Designing a minibinder for an SgcJ/EcaC family oxidoreductase

The target is an SgcJ/EcaC family oxidoreductase from Actinomycetes, possibly a single domain of the full protein.

Target sequence: MNDTVENFLARITQAWNNADAAAYAREFTEDATYVIFLGDALRGREEIERTHHDVLTKWQRGTKLVVEPVAVTELDRDVATVLTVGGIGADEPIEHDKFQTFTLVRRDGRWRCAAFQNTEMSDRAKRMSHS

Starting binder, 81 residues long: MLNLRPERIEALVYVIDTIDTSQLSGRERRFLRRMRRKVRTEGVTLEELFTILDLFFDNPLGDTEEYRRAKRLARKISSGI

The site on the target spans helical residues such as Asp54, Val55, Lys58 and Trp59, strand residues such as Ile36, Asp40 and Lys98, and loop residues including Phe37 and Leu38. Every structure and binding outcome here comes from computation, not measurement. Each trial makes substitutions in the incumbent, the best binder so far.

Trial 1. What happens with glutamate in place of Asp54, isoleucine in place of Phe57 and phenylalanine in place of Gly80? In binder helix 3, Asp54 and Phe57 both contact target Lys58 and Trp59, while Gly80, in the C-terminal tail, makes a backbone hydrogen bond with target Phe37. Result: Predicted binding is about the same, and the incumbent stays. Both helix positions keep Lys58 but lose Trp59, and Phe80 trades its backbone bond for glancing contacts. New contacts from binder Phe50 and Arg75 may offset the losses.

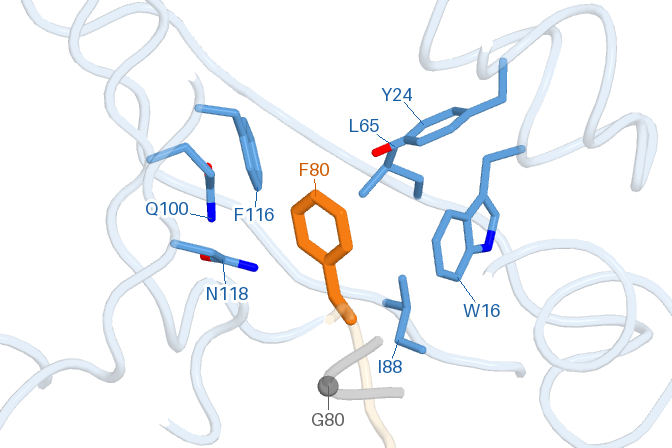
Phenylalanine (orange) in place of Gly80 (gray) near target Trp16, Ile88 and Phe116 (blue), with the old binder overlaid on the new pose. Dashes in these pictures mark polar contacts in a single prediction; the discussion ignores those that don't recur across predictions.

Trial 2. What about arginine in place of Leu46 and methionine in place of Gly80? Leu46, in helix 3, rests against target Ile36 and Asp40, and Gly80 bonds to target Phe37. Result: The pair leaves predicted binding essentially unchanged and is not kept. Arg46 forms salt bridges with target Asp40 and Glu47, and Met80 keeps the backbone bond while lying against target Phe37 and Leu38. The contacts do not explain why these additions bring no gain.

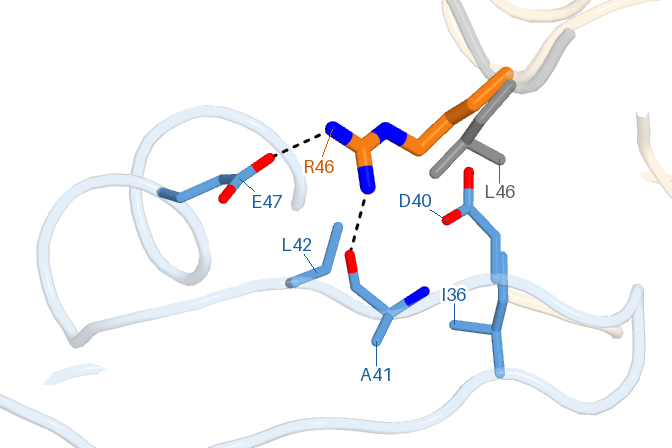
Arginine in place of Leu46, with target Ile36, Asp40, Leu42 and Glu47.

Trial 3. How does the binder fare with methionine in place of Leu49 and valine in place of Ile81? Leu49, in helix 3, grazes target Leu38, while the terminal Ile81 nestles against target Ile36, Val55 and Trp59. Result: These substitutions are predicted to weaken binding. Met49 meets Leu38 more fully, but Val81 packs against Val55 alone. Valine may be too short to span this hydrophobic patch, though neither change is isolated.

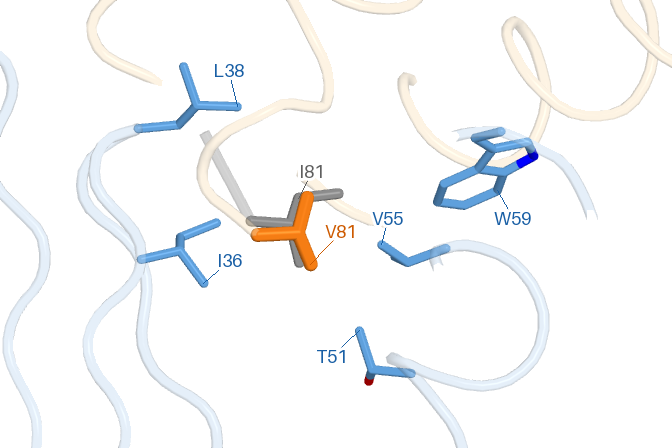
Valine in place of Ile81, with target Ile36, Val55 and Trp59.

Trial 4. What follows from glutamate in place of Asn3 and leucine in place of Ser79? Asn3, in the N-terminal loop, pairs its backbone with that of target Leu38, and Ser79, in the tail, hydrogen-bonds to target Lys98. Result: Weaker binding is predicted. Glu3 has no lasting contact, and Leu79 settles on target Ile36, Thr51 and Val55. Binder Ile81 loses Val55 and Gly80 loses its backbone bond, suggesting that leucine competes for the patch and displaces the tail.

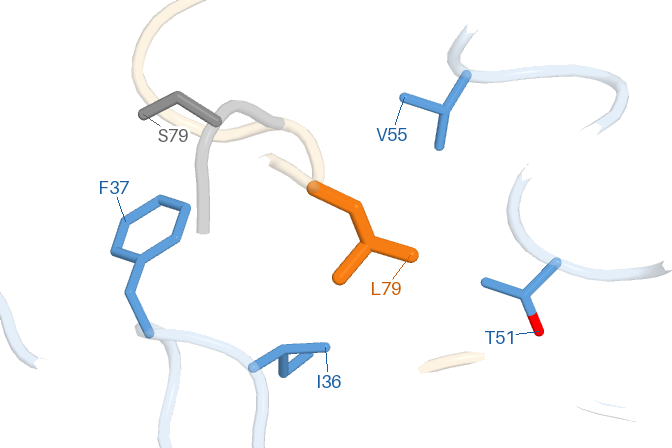
Leucine in place of Ser79 near target Ile36, Thr51 and Val55, with the old binder overlaid on the new pose.

Trial 5. What of tyrosine in place of Phe50, with valine in place of Ile81? Phe50, in helix 3, lies against target Thr51 and Trp59, and Ile81 covers its hydrophobic patch. Result: The combination is predicted to weaken binding. Tyr50 keeps the same partners, but Val81 leaves the patch for target Trp16 and Asn118. Valine is common to this trial and trial 3, making it the likelier cause.

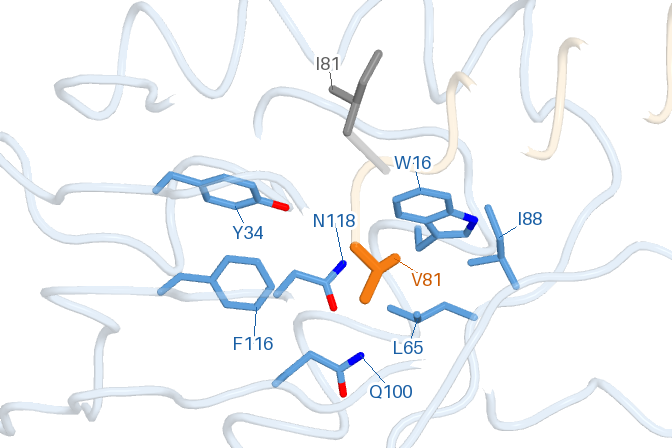
Valine in place of Ile81 near target Trp16, Tyr34 and Asn118, with the old binder overlaid on the new pose.

Trial 6. What does arginine in place of Glu47 do? This helix 3 residue has no stable contact with the target. Result: Predicted binding holds level, and the incumbent remains. Arg47 finds no partner either, which probably explains why the charge reversal matters little.

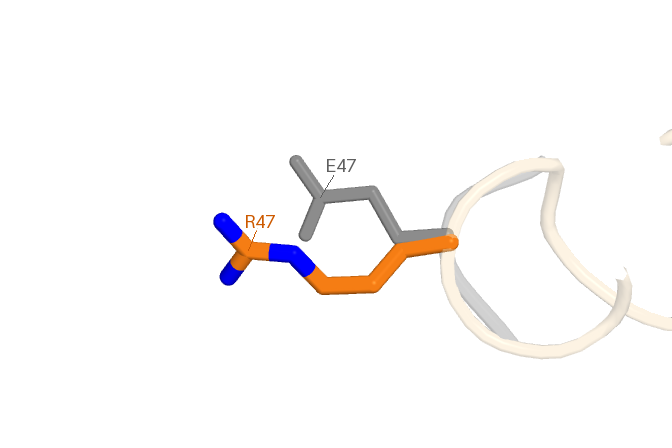
Arginine in place of binder Glu47, with no target residue near enough to draw.

Trial 7. How does phenylalanine in place of Ile81 fare? The isoleucine touches target Ile36, Val55 and Trp59. Result: This single substitution is predicted to weaken binding. The ring sits against target Trp16 and His52 instead, and binder Asp54 stops packing against Trp59. Hydrophobicity alone seems insufficient here, with the patch preferring isoleucine's size and shape.

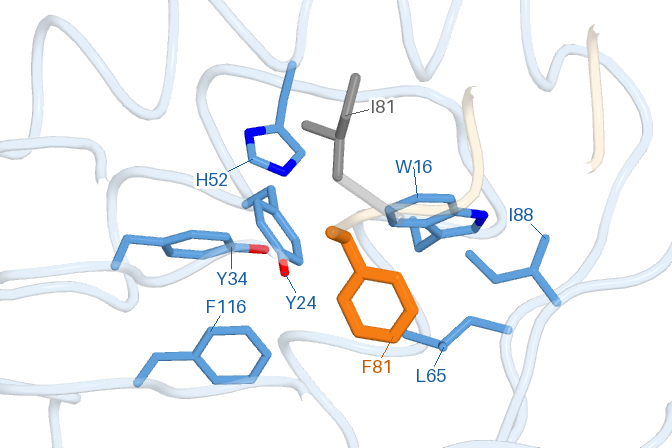
Phenylalanine in place of Ile81, with target Trp16, Tyr34 and His52.

Trial 8. What comes of glutamine in place of Arg8, glutamate in place of Thr21 and asparagine in place of Asp54? Arg8, in helix 1, touches target Phe37 and pairs with target Glu120, while loop residue Thr21 has no steady partner. Binder Asp54 engages target Lys58 and Trp59 but lies near the target's own Asp54. Result: The set is predicted to strengthen binding, and all three enter the incumbent. Asn54 hydrogen-bonds to target Asp54, Lys58 and Trp59 and still packs against the tryptophan. Gln8 only brushes the target, and Glu21 makes no steady contact. Relief of repulsion between the aspartates is a plausible reason, though it is not tested alone.

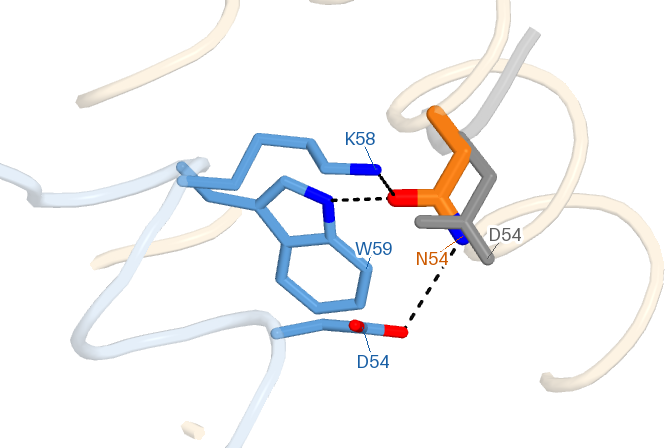
Asparagine in place of binder Asp54, with target Asp54, Lys58 and Trp59.

Trial 9. What about alanine in place of Leu46 and glutamate in place of Leu61? Leu46 contacts target Ile36 and Asp40, while Leu61, in a loop, has no regular target partner. Result: Stronger binding is predicted, and both substitutions are carried forward. Ala46 touches only Asp40, and Glu61 stays off the interface, so the contacts do not account for the gain.

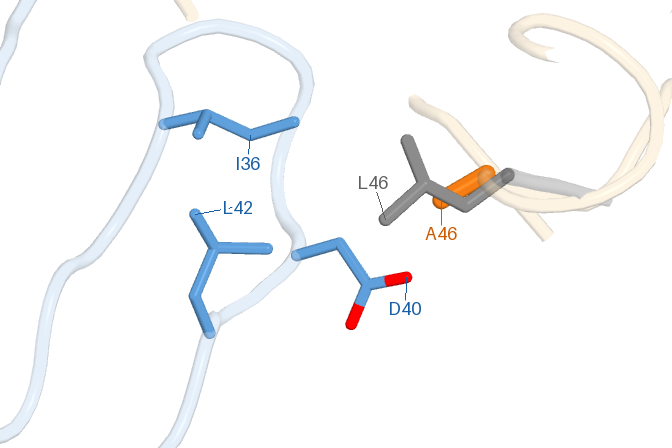
Alanine in place of Leu46, with target Ile36, Asp40 and Leu42.

Trial 10. What happens with histidine in place of Ser78 and tryptophan in place of both Ser79 and Ile81? Ser78, ending helix 4, contacts target Trp59 and Gln60. Ser79 contacts target Ile88 and Lys98, and Ile81 occupies its usual patch. Result: The trio is predicted to weaken binding greatly. His78 keeps the serine's partners, Trp79 takes over target Ile36 and Trp59, and Trp81 lodges among target Trp16, Leu65, Phe102 and their neighbors. Binder Gly80 loses its bond to target Phe37. Despite extensive new contacts, the bulky rings probably distort the tail.

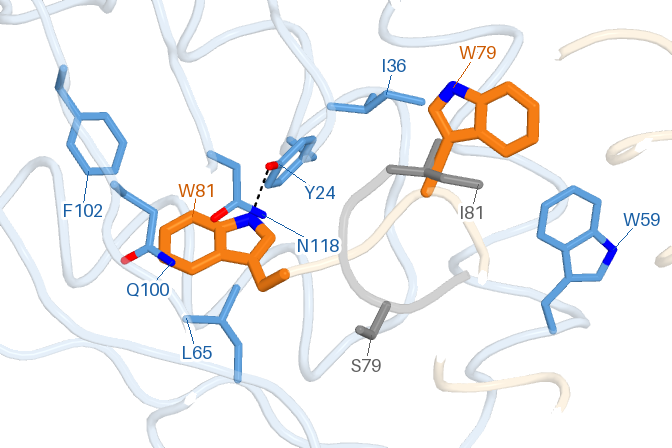
Tryptophan in place of Ile81 and Ser79 near target Ile36, Trp59, Leu65 and Phe102, with the old binder overlaid on the new pose.

Trial 11. What does glutamate in place of Ile81 do? The incumbent's isoleucine still lies on target Ile36, Val55 and Trp59. Result: Predicted binding weakens sharply. Glu81 merely skims target Tyr34, and binder Gly80 loses its bond to target Phe37. A charged side chain is presumably too costly to bury on the nonpolar patch.

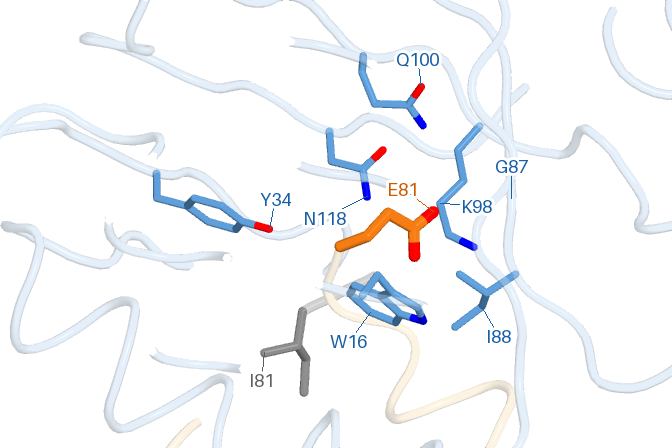
Glutamate in place of Ile81 near target Trp16, Tyr34 and Lys98, with the old binder overlaid on the new pose.

Trial 12. How about tyrosine in place of Asp58 and glutamate in place of Lys76? Asp58, in helix 3, forms a salt bridge with target Lys58, and Lys76, in helix 4, grazes target Phe37. Result: Much weaker binding is predicted. Tyr58 leans on the target lysine without pairing its charge, and Glu76 has no lasting contact. Exchanging a charge partner for a bulky ring may be responsible, but this trial cannot separate the two substitutions.

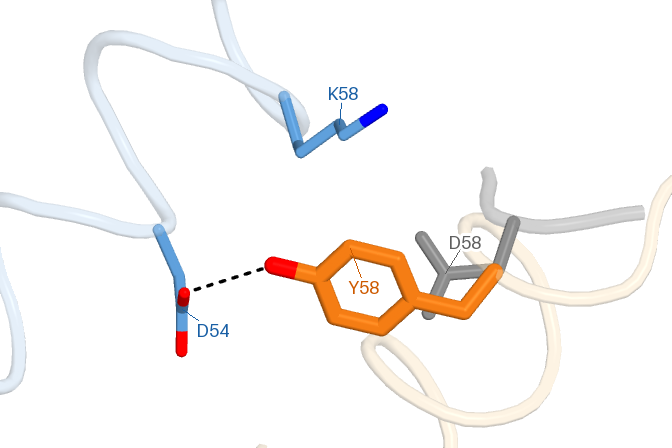
Tyrosine in place of Asp58, with target Asp54 and Lys58.

Trial 13. What follows from isoleucine in place of Leu4, tyrosine in place of Asn54 and glutamine in place of Gly80? Loop residue Leu4 brushes target Leu38, Asn54 hydrogen-bonds to target Asp54 and Trp59, and Gly80's backbone bonds to target Phe37 and Asn118. Result: Together they are predicted to weaken binding by a wide margin. Ile4 loses touch, and Tyr54 makes only faint contacts. Gln80 loses Asn118 but otherwise resembles the methionine tolerated in trial 2. Suspicion therefore falls on tyrosine, which seems too large for asparagine's polar niche.

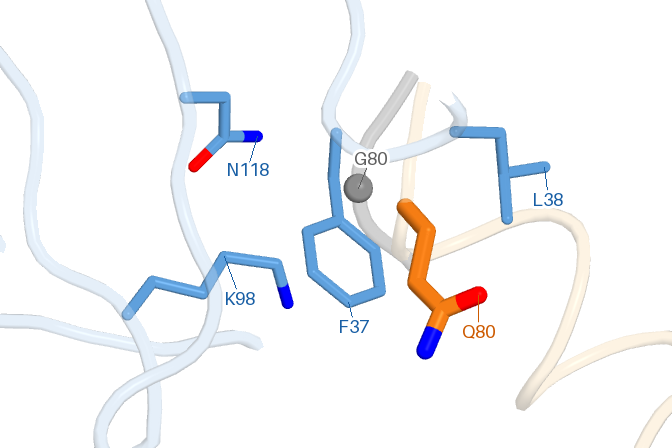
Glutamine in place of Gly80, with target Phe37, Leu38, Lys98 and Asn118.

Trial 14. What comes of proline in place of Phe50? The ring rests on target Thr51 and Trp59. Result: The substitution is predicted to weaken binding. Pro50 retains only Trp59, binder Gly80 loses both backbone bonds, and binder Ile81 loses target Ile36. Proline offers less surface and probably disturbs helix 3, with effects reaching the tail.

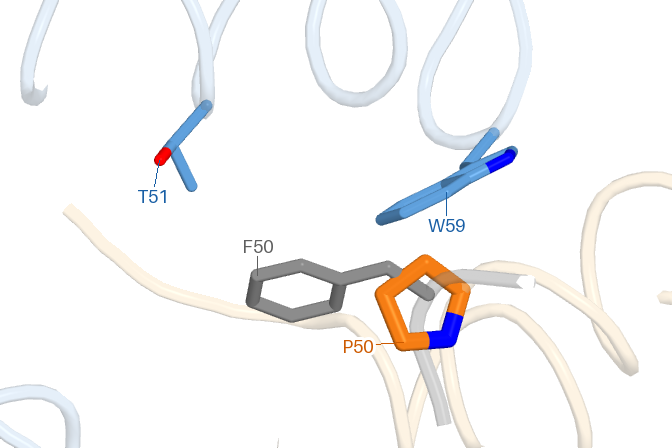
Proline in place of Phe50, with target Thr51 and Trp59.

Trial 15. What of tryptophan in place of Leu49 and methionine in place of Arg75? Leu49 lightly touches target Leu38, while Arg75, in helix 4, hydrogen-bonds to target Gln60 and the backbone of target Arg61. Result: Binding is predicted to weaken. Trp49 packs against Leu38, while Met75 keeps its backbone bond to Gln60 but loses Arg61. That loss may matter, as may extra bulk at binder position 49, which also changes in trial 3.

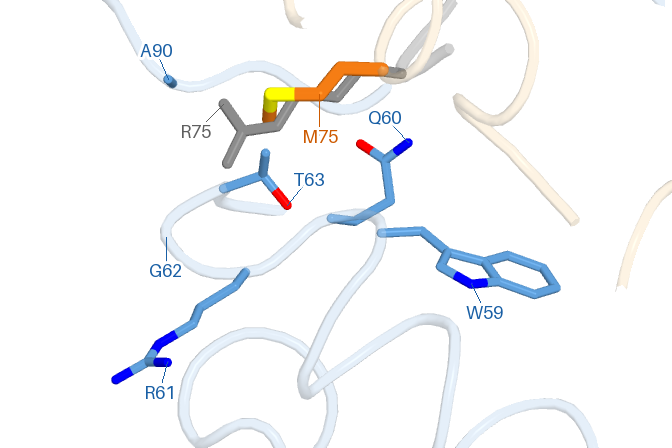
Methionine in place of Arg75, with target Trp59, Gln60 and Arg61.

Trial 16. How does lysine in place of Asn3 fare? The asparagine shares a backbone hydrogen bond with target Leu38. Result: No real change in binding is predicted, so the incumbent stands. Lys3 makes the same bond, which likely explains the tolerance, in contrast to glutamate in trial 4.

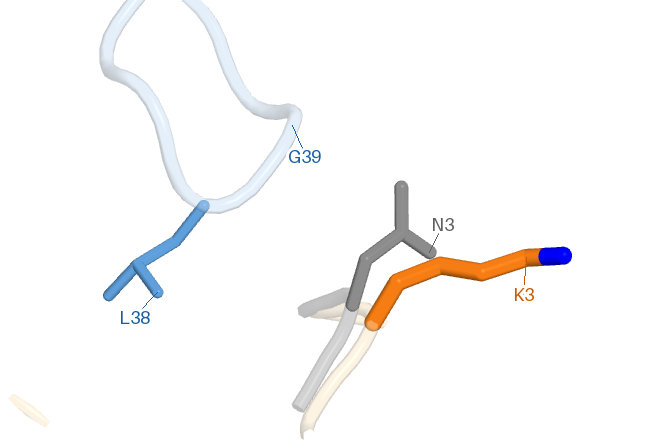
Lysine in place of Asn3, with target Leu38 and Gly39.

Trial 17. What does glutamate in place of Lys76 do by itself? The lysine only just reaches target Phe37. Result: It is predicted to strengthen binding and joins the incumbent. Glu76 remains marginal to the interface, and binder Leu4 now rests on target Leu38, so the contacts offer little explanation. Longer-range electrostatics may contribute. The outcome also points to tyrosine in place of Asp58 as the damaging substitution in trial 12.

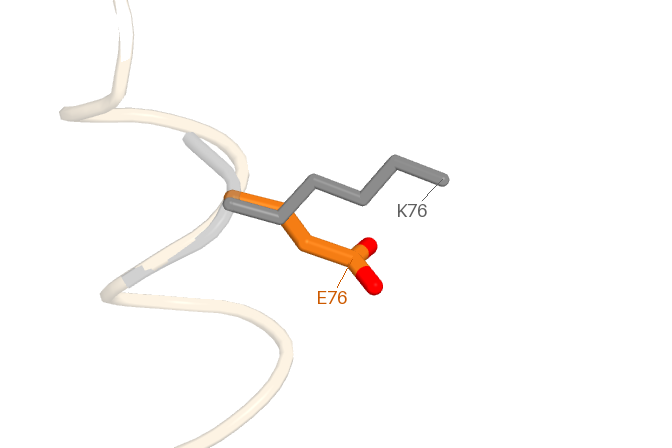
Glutamate in place of Lys76, with no target residue near enough to draw.

The best design overall is the incumbent from trial 17, carrying Gln8, Glu21, Ala46, Asn54, Glu61 and Glu76. It is predicted to bind far more strongly than the starting binder, and its interface is modelled with confidence.

Final sequence: MLNLRPEQIEALVYVIDTIDESQLSGRERRFLRRMRRKVRTEGVTAEELFTILNLFFDNPEGDTEEYRRAKRLAREISSGI

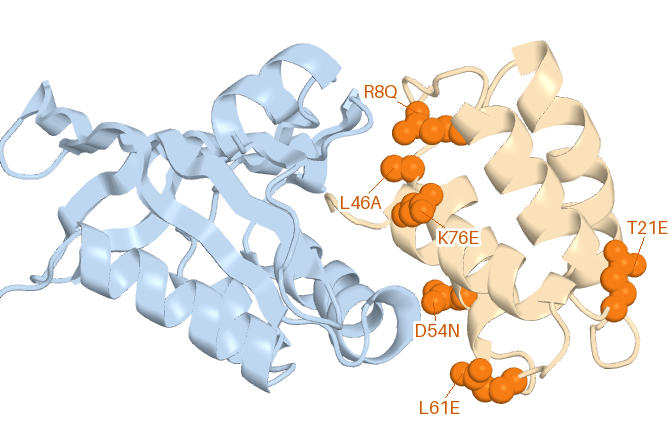
The whole final complex, with the target pale blue, the binder pale orange and side chains that differ from the start as orange spheres.

What does this target want from a binder? The predictions favor surrounding target Trp59 with the binder's hydrophobic Phe50, Leu53, Phe57 and Ile81. Beside these, they favor a neutral hydrogen-bonding Asn54 facing target Asp54, an acidic Asp58 facing target Lys58, and Arg75 reaching the backbone of target Arg61. The binder's N-terminal loop lies along target Leu38, with binder Arg5 pairing with target Glu120. In the tail, the preferred design keeps small residues at 78 to 80 and isoleucine at 81, where every replacement tried, alone or in company, lowers predicted binding.

Each predicted gain also includes a new glutamate at or beyond the interface edge, although only Glu76 is tested alone, and added positive charge at binder positions 3 and 47 makes little difference. The predictions argue against proline at binder position 50, a ring or negative charge at 81 and, less directly, tyrosine at 54 or 58 and large hydrophobic residues at 79. They give no reason to add bulk merely to gain contacts.